# An antibody Fv against a bacterial response regulator

The target was a two-component system response regulator from Alphaproteobacteria, possibly one domain of it. Its site was largely helical, with nonpolar side chains flanked by charged ones.

Target sequence: MKKNLKVLVTDQNKERAEIVCAALQDIGCEVRHIMEEGPAFMARVVSHNPDVVIIDADSPDRDTLEQVQDVNTIYPCPIVMFTDDARPQKIAEAIDAGVSAYVSDTLTQERVQNVMDVAIARFSSYSKLKAELNAAQNALEERKLTDRAKGILMSRKGMSEPDAHKALRKLAMDRQMKVTDLAQEIIKAAELLG

Starting Fv: VH: QVQLQQSGAELVRPGTSVKMSCKAAGYDFTDEHMGWIKQRPGHGLEWIGDIYASTGITNYNEKFKVKATLTADTSSVTAYMQLSSLTSEDSAIYYCTRRVFKWYDYWGQGTLVTVSA VL: DIVMTQSPSSLAMSVGQKVTLSCKSSQSLAYGNGKLNVLAWYQQKPGQSPKMLVYFASRRDSGVPDRFIGSGSGTDFTLTISSVQAEDLADYFCQQNYTSPTTFGAGTKLELK

Backbone model:
């Protein structure tokens, strides 16, 4: 259990917000309730520097989902959505937007900690998968560039694939360049010629 | 209902200083930055700087760092800009505007400064 | 500093026409793997102060009519007015705040034919 979590709660309904905030305070969270929307909402998120963002709404509409996407892009953190809307399509839309936990049940004080723990764990898992995907995409793009450059060497210089591979690496080393940067130069030169 | 009420037009001589005000209402002045923006025909809109009212911390466009001084008084809910060593190049309309995140969502009516020999 | 270039410098139109205003930046304004672009559009009617229309390139500010459509990414951005109204007569400015100093385009003046 992480002590002194900073939680930012956005909710236009003050009575509902009091219930959520009280439950969070009871488990030791530092809680801020805001009613700002749009650019002002993002200003609050950045300035407050929360560990978790809670979005509490009757139903997630387009503007609410855009706010989730904006937080996930600008200030990535666990996002919990409390809502009365339990339709499967709405749940799927919220998860696709970046929500870590979607809660359509009445929140009890005894379950608040579990909801927070699940949201944090889901966000951590998502962040790891996103980082792995980005790394794999970068490695694939690098491989595409080097393969294309090797193909040019093979077709224009009559090299075997192993010889083209070695030549590409040696030339990059001799010119003190990354192999992918050299590959891009070879591709550009070939395109200009023809 | 956010309101930014700026002080009136100024007619001033070269080499002098002028201080203008921007009184804020309808929001928590201490929660947002106040920006200042210069408008002249032919030069468009130029950002001068921002001030965070609660701390007094400023961020200036290097072009205006010597020219402009931004201050804020939370007790009167008023931001100020002083322009020093005025020249004809400083003749312009100057806006205060509330910065939320990276955007200027509410603007004062502008203060016209005319620098005349 | 990022230079913001708007075109055209002025444009005359009739009520009901579709109008597209261009804004180009000297550097990419893309943030968060290209999902958000740190660009805003402002409207300034004659004799008035600017009013924000669009932020993050495509998000309309509260109260802005649906006919104002921001789009684009990277270095190329547009503001489209799908069916121009008489009250849309104004100067339109784009603004970047991807890097300090924040900078504005020179504006596009929209006139009524």
């Amino acid at each position: 259990m992480k002590k002194n979590l900073k939680v930012l709660v956005t909710d236009q309904n003050k009575e509902r917000a009091e219930i959520v905030c009280a439950a969070l305070q009871d488990i030791g969270c530092e809680v801020r309730h805001i009613m700002e929307e749009g650019p002002a909402f993002m200003a609050r998120v950045v300035s407050h520097n929360p560990d978790v963002v809670i979005i509490d709404a009757d139903s997630p509409d387009r503007d609410t989902l855009e706010q989730v996407q904006d937080v996930n892009t600008i200030y990535p953190c666990p996002i919990v959505m409390f809502t009365d809307d339990a339709r499967p399509q709405k749940i799927a839309e919220a998860i696709d937007a970046g929500v870590s936990a979607y809660v359509s049940d009445t929140l009890t004080q005894e379950r608040v900690q579990n909801v927070m723990d699940v949201a944090i764990a889901r966000f951590s898992s998502y962040s790891k998968l996103k980082a792995e995907l980005n790394a794999a995409q970068n490695a694939l793009e690098e491989r595409k560039l080097t393969d294309r450059a090797k193909g040019i060497l093979m077709s224009r210089k009559g090299m075997s694939e192993p010889d083209a591979h070695k030549a590409l690496r040696k030339l990059a080393m001799d010119r003190q360049m990354k192999v992918t940067d050299l590959a891009q130069e070879i591709i550009k030169a070939a395109e200009l010629l023809g | 209902q956010v309101q930014l009420q700026q002080s009136g037009a100024e007619l001033v001589r070269p080499g002098t200083s002028v201080k203008m005000s921007c009184k804020a209402a309808g929001y928590d002045f201490t929660d947002e930055h106040m920006g200042w923006i210069k408008q002249r025909p032919g030069h468009g809109l130029e950002w001068i700087g921002d001030i965070y009212a609660s701390t007094g911390i400023t961020n200036y466009n290097e072009k205006f760092k010597v020219k402009a001084t931004l201050t804020a008084d939370t007790s009167s809910v008023t931001a100020y800009m002083q322009l020093s060593s005025l020249t004809s190049e400083d003749s312009a309309i100057y806006y205060c505007t509330r910065r939320v995140f990276k955007w200027y969502d509410y603007w004062g009516q502008g203060t016209l400064v005319t620098v005349s020999a | 500093d990022i230079v913001m270039t708007q075109s055209p410098s002025s444009l005359a139109m009739s009520v009901g026409q579709k109008v597209t205003l261009s804004c180009k930046s000297s550097q990419s304004l893309a943030y968060g793997n290209g999902k958000l672009n740190v660009l805003a559009w402002y409207q300034q009617k004659p004799g008035q102060s600017p009013k924000m229309l669009v932020y993050f390139a495509s998000r309309r500010d509260s109260g802005v009519p649906d006919r104002f459509i921001g789009s684009g990414s990277g270095t190329d951005f547009t503001l489209t007015i799908s069916s121009v109204q008489a009250e849309d007569l104004a100067d339109y400015f784009c603004q970047q705040n991807y890097t300090s100093p924040t900078t504005f385009g020179a504006g596009t003046k929209l006139e009524l034919k």

All structures and binding outcomes here were computer predictions, not measurements. Numbering runs sequentially along each chain, not by an antibody scheme. Binder residues are marked VH or VL, and unmarked residues are the target's. Each step was compared with the parent sequence, the best design up to that point.

## The VL loops and the Arg44 edge

Step 1 combined VL tyrosine 31 to phenylalanine with VL arginine 60 to tryptophan, and was predicted to bind more weakly. VL Tyr31 had rested against Thr73 and Ile74, while VL Arg60 lay near the like-charged Arg62. The variant could not be placed reliably, so the cause remained unclear.

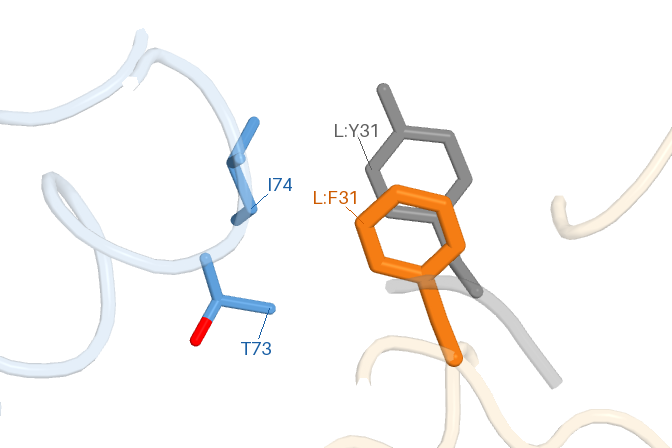
VL tyrosine 31 to phenylalanine beside Thr73 and Ile74, with the old side chain gray, the new one orange and target residues blue. Here and below, any dashes link polar atoms that lie close in one sampled model; the text follows the consensus of the predictions, so the two can differ.

In step 2, VH aspartate 31 to glutamate and VH isoleucine 57 to alanine were predicted to improve binding. VH Asp31 had made a backbone hydrogen bond to Arg44. Glutamate kept it and added salt bridges to Arg32 and Arg44, despite approaching the acidic Glu36. Its longer reach plausibly helped, although it was never separated from the mutation at VH 57, which had no consistent contact. Both entered the parent sequence.

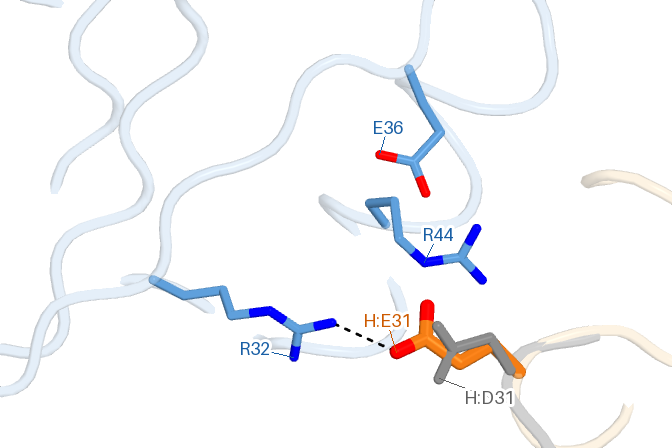
VH aspartate 31 to glutamate with Arg32, Glu36 and Arg44.

Step 3, VL phenylalanine 56 to tryptophan with VL arginine 59 to tyrosine, was expected to reduce affinity sharply. VL Phe56 had touched Ile74, and VL Arg59 had leaned on Glu66 and paired with Asp70. No dependable pose emerged; lost charge pairing or crowding by the larger ring could have been responsible.

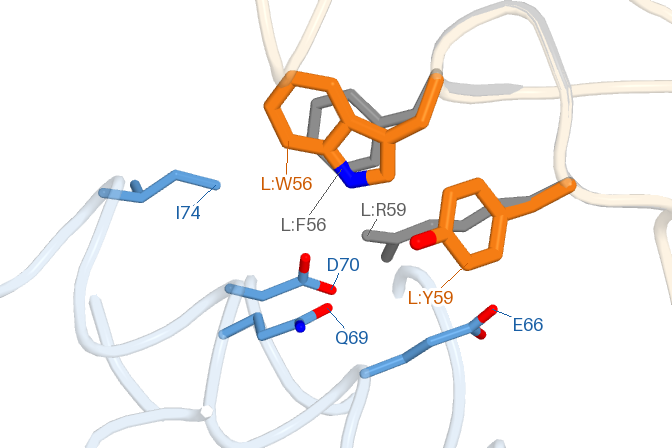
VL phenylalanine 56 to tryptophan and VL arginine 59 to tyrosine, overlaid on the parent pose near Glu66, Asp70 and Ile74.

With VH glutamate 32 to aspartate, step 4 was predicted to bind more tightly. The salt bridge to Arg44 survived, while VL Met52 gained contact with Pro39 and VL Phe56 with Asp70. The shorter acid may have let the Fv settle better, although VH Glu31 lost its backbone hydrogen bond and VH Arg98 approached Arg44. This mutation was carried forward.

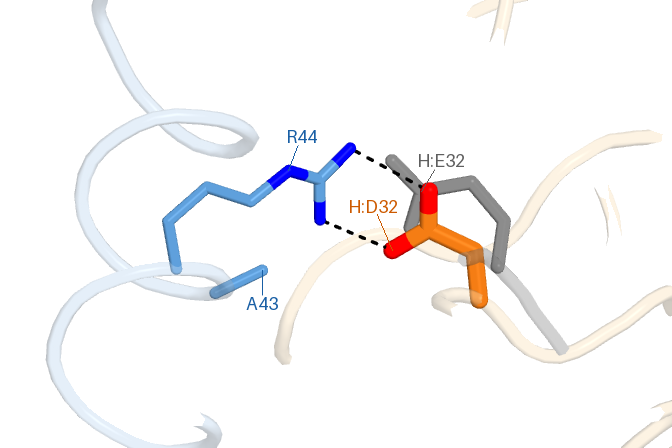
VH glutamate 32 to aspartate beside Ala43 and Arg44.

Step 5 changed VH glutamate 31 to asparagine and VH aspartate 32 to leucine, and was expected to be a much weaker binder. Both acids had paired with Arg44, and VH Glu31 had also reached Arg32 and His48. The neutral replacements gave no trustworthy pose, suggesting that this basic edge needed negative charge.

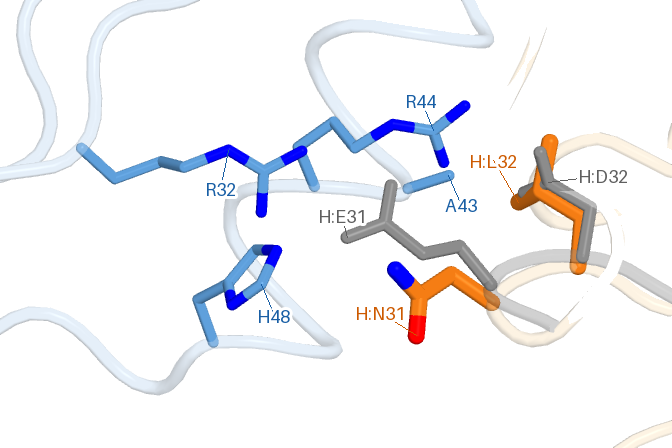
VH glutamate 31 to asparagine and VH aspartate 32 to leucine, overlaid on the parent pose near Arg32, Arg44 and His48.

## Around Pro39

In step 6, VH tryptophan 103 to phenylalanine plus VL aspartate 61 to phenylalanine was predicted to be advantageous. The smaller VH ring still lay against Pro39, and VL Phe61 now packed there too, where aspartate had only grazed it. Aromatic faces generally suit proline's nonpolar ring, though neither mutation was tested alone. Both joined the parent sequence.

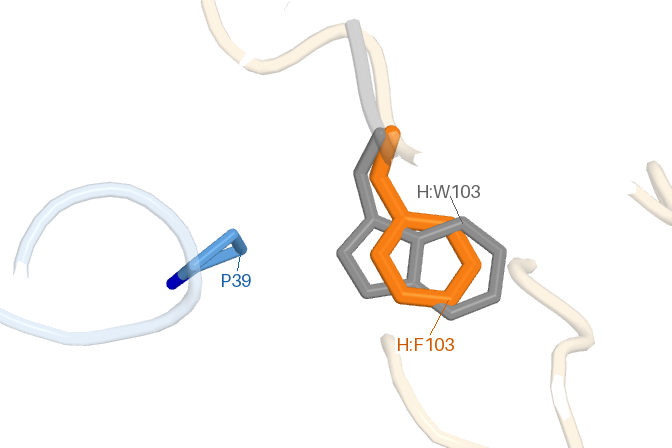
VH tryptophan 103 to phenylalanine next to Pro39.

Step 7 paired VH phenylalanine 101 to threonine with VL tyrosine 55 to proline, and was predicted to be severely damaging. VH Phe101 had spanned Met42, Val46 and Ile74, while the framework residue VL Tyr55 covered Gly38 and Pro39. The variant had no convincing placement. Removing both rings probably stripped away nonpolar packing, and proline may have strained the backbone.

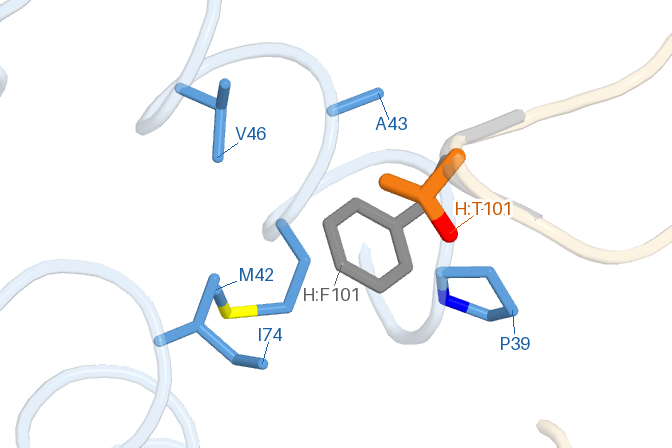
VH phenylalanine 101 to threonine, overlaid on the parent pose among Met42, Val46 and Ile74.

## CDR-H1 and the VL side of the site

VH histidine 33 to serine, step 8, was predicted to be tolerated, with no clear gain. Neither side chain consistently touched the target, and the parent sequence was retained.

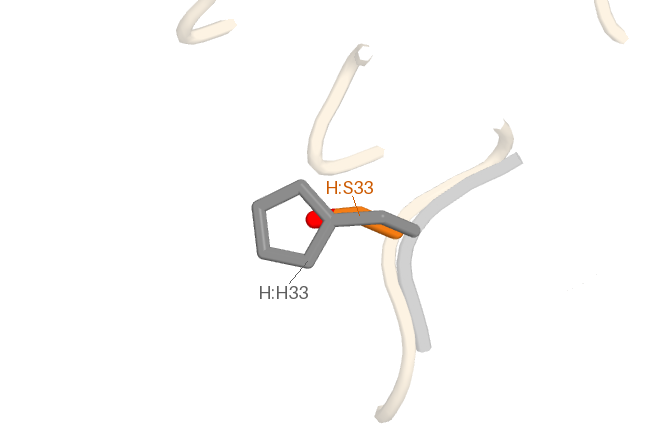
VH histidine 33 to serine, with no target residue close enough to draw.

Step 9, VH methionine 34 to valine, was expected to leave affinity about the same. This position also lacked lasting target contact before and after, and the mutation was not adopted.

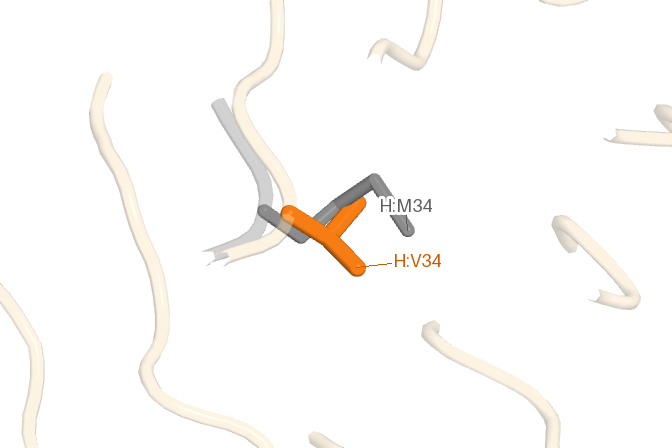
VH methionine 34 to valine, with no target residue within drawing range.

For step 10, VL glycine 32 to alanine and VL serine 100 to proline were predicted to make little difference to binding. Alanine, like glycine, only brushed Thr73, and VL 100 remained uninvolved. VL Lys35 gained contact with Thr73, but the parent sequence stood.

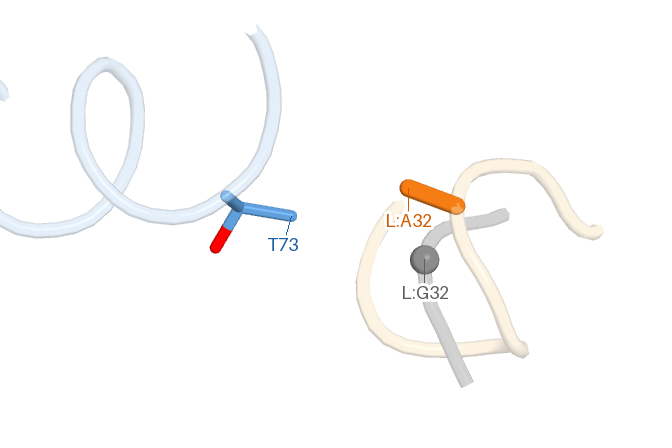
VL glycine 32 to alanine near Thr73.

Step 11, VL tyrosine 55 to phenylalanine with VL arginine 59 to threonine, was predicted to impair binding. VL Phe55 still covered Gly38 and Pro39 and added Met42. VL Arg59 had bridged to Glu66 and Asp70 and hydrogen-bonded to Gln69, whereas threonine managed only a hydrogen bond to Asp70. Lost charge pairing seemed a likely cost, even with a new VL Arg60 bridge to Asp63, but the missing tyrosine hydroxyl could also have mattered.

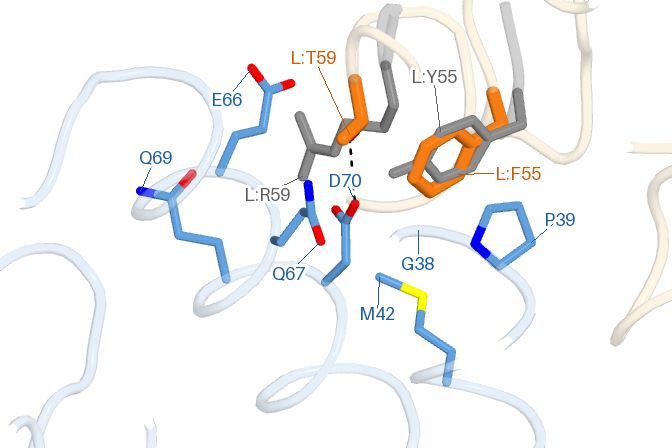
VL tyrosine 55 to phenylalanine and VL arginine 59 to threonine with Gly38, Pro39, Met42, Glu66 and Asp70.

## The Thr73 and Ile74 surface and its neighbors

In step 12, VH phenylalanine 101 to tyrosine and VL leucine 36 to valine were predicted to be tolerated, without displacing the parent sequence. VH Tyr101 kept Val46 and Ile74 while trading Met42 for Ala43, and VL Val36 still met Thr73 and Ile74. Similar side chains apparently sufficed, although VH Phe103 left Pro39.

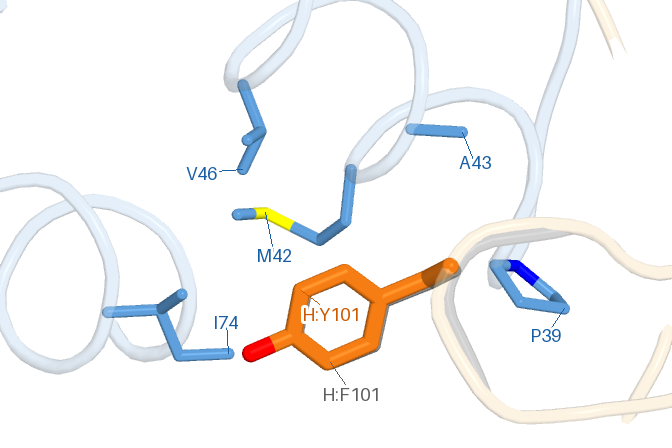
VH phenylalanine 101 to tyrosine among Met42, Ala43, Val46 and Ile74.

Step 13 joined VH histidine 33 to serine with VL tyrosine 31 to tryptophan, and was expected to bind about as tightly as the parent sequence. VH 33 again made no persistent contact. The larger VL ring added Thr73 to its Ile74 contact, while VL Phe56 lost Asp70. Neither mutation was kept.

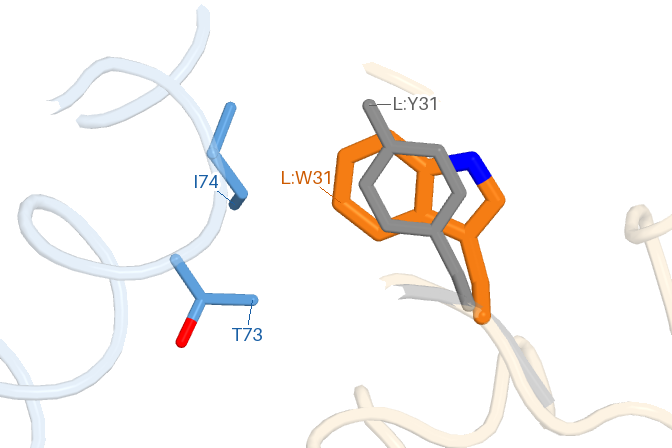
VL tyrosine 31 to tryptophan against Thr73 and Ile74.

With VH aspartate 105 to tyrosine and VL lysine 35 to arginine, step 14 was predicted to bind far more weakly. VH Asp105 had skimmed Ala40, and VL Lys35 had lain near Lys130. The new contacts did not explain the drop: tyrosine met Pro39, and arginine engaged Gln69, Asp70 and Thr73. However, VH Phe103 and VL Met52 lost Pro39 and VL Tyr55 lost Gly38, hinting at disrupted packing.

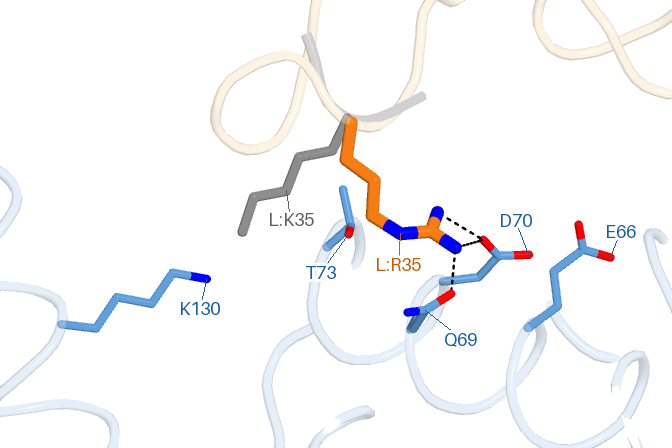
VL lysine 35 to arginine with Gln69, Asp70, Thr73 and Lys130.

Step 15, VL leucine 36 to serine plus VL tyrosine 55 to arginine, was expected to reduce affinity greatly. The original residues had covered Thr73 and Ile74, and Gly38 and Pro39, respectively. No credible pose was found, perhaps because polar and charged replacements suited these surfaces poorly.

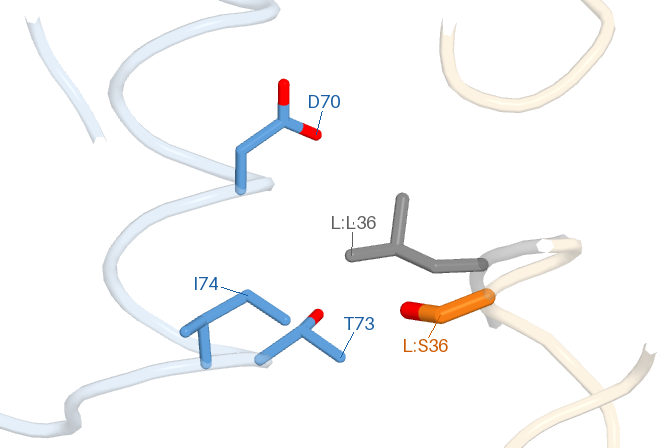
VL leucine 36 to serine, overlaid on the parent pose near Asp70, Thr73 and Ile74.

In step 16, VH aspartate 32 to threonine and VL tyrosine 55 to phenylalanine gave what was expected to be a weaker binder. The VL ring kept its contacts, but threonine hardly reached Arg44. That salt bridge vanished, as did those from VH Glu31 to Arg32 and VH Arg98 to Glu36. These losses offered a plausible explanation, although VL Phe55 also appeared in step 11 and could not be cleared.

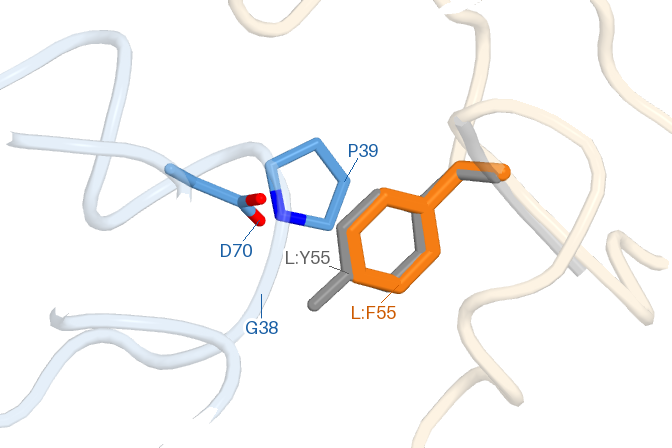
VL tyrosine 55 to phenylalanine near Gly38, Pro39 and Asp70.

## What the site favored

The best design came from step 6 and carried VH Glu31, VH Asp32, VH Ala57, VH Phe103 and VL Phe61. It was predicted to bind far more tightly than the starting Fv, with a confidently modelled interface.

Final Fv: VH: QVQLQQSGAELVRPGTSVKMSCKAAGYDFTEDHMGWIKQRPGHGLEWIGDIYASTGATNYNEKFKVKATLTADTSSVTAYMQLSSLTSEDSAIYYCTRRVFKFYDYWGQGTLVTVSA VL: DIVMTQSPSSLAMSVGQKVTLSCKSSQSLAYGNGKLNVLAWYQQKPGQSPKMLVYFASRRFSGVPDRFIGSGSGTDFTLTISSVQAEDLADYFCQQNYTSPTTFGAGTKLELK

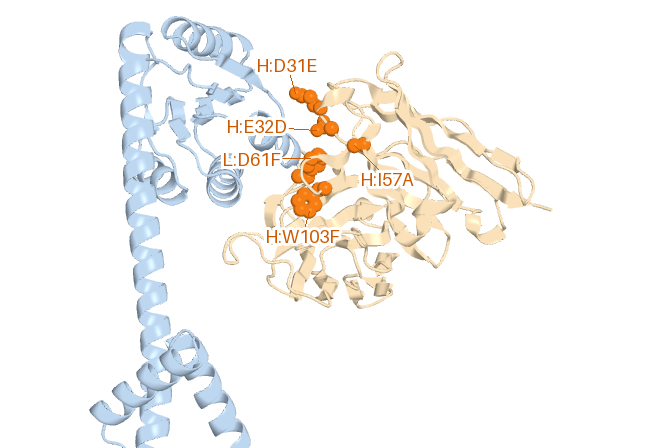
The final complex, with the target pale blue, the binder pale orange and side chains differing from the start as orange spheres.

The predictions favored a nonpolar center between charged edges. Acids suited the basic edge: VH Glu31 reached Arg32 and Arg44, and the shorter VH Asp32 paired with Arg44. VL Arg59 complemented Glu66 and Asp70. Between them, VH Phe103, VL Tyr55 and VL Phe61 surrounded Pro39, phenylalanine or tyrosine at VH 101 covered Val46 and Ile74, and leucine or valine at VL 36 met Thr73 and Ile74.

Though drawn largely from paired mutations, the predictions argued against neutralizing those charges, replacing the VH 101 or VL 55 rings, or adding contacts at the expense of existing packing around Pro39.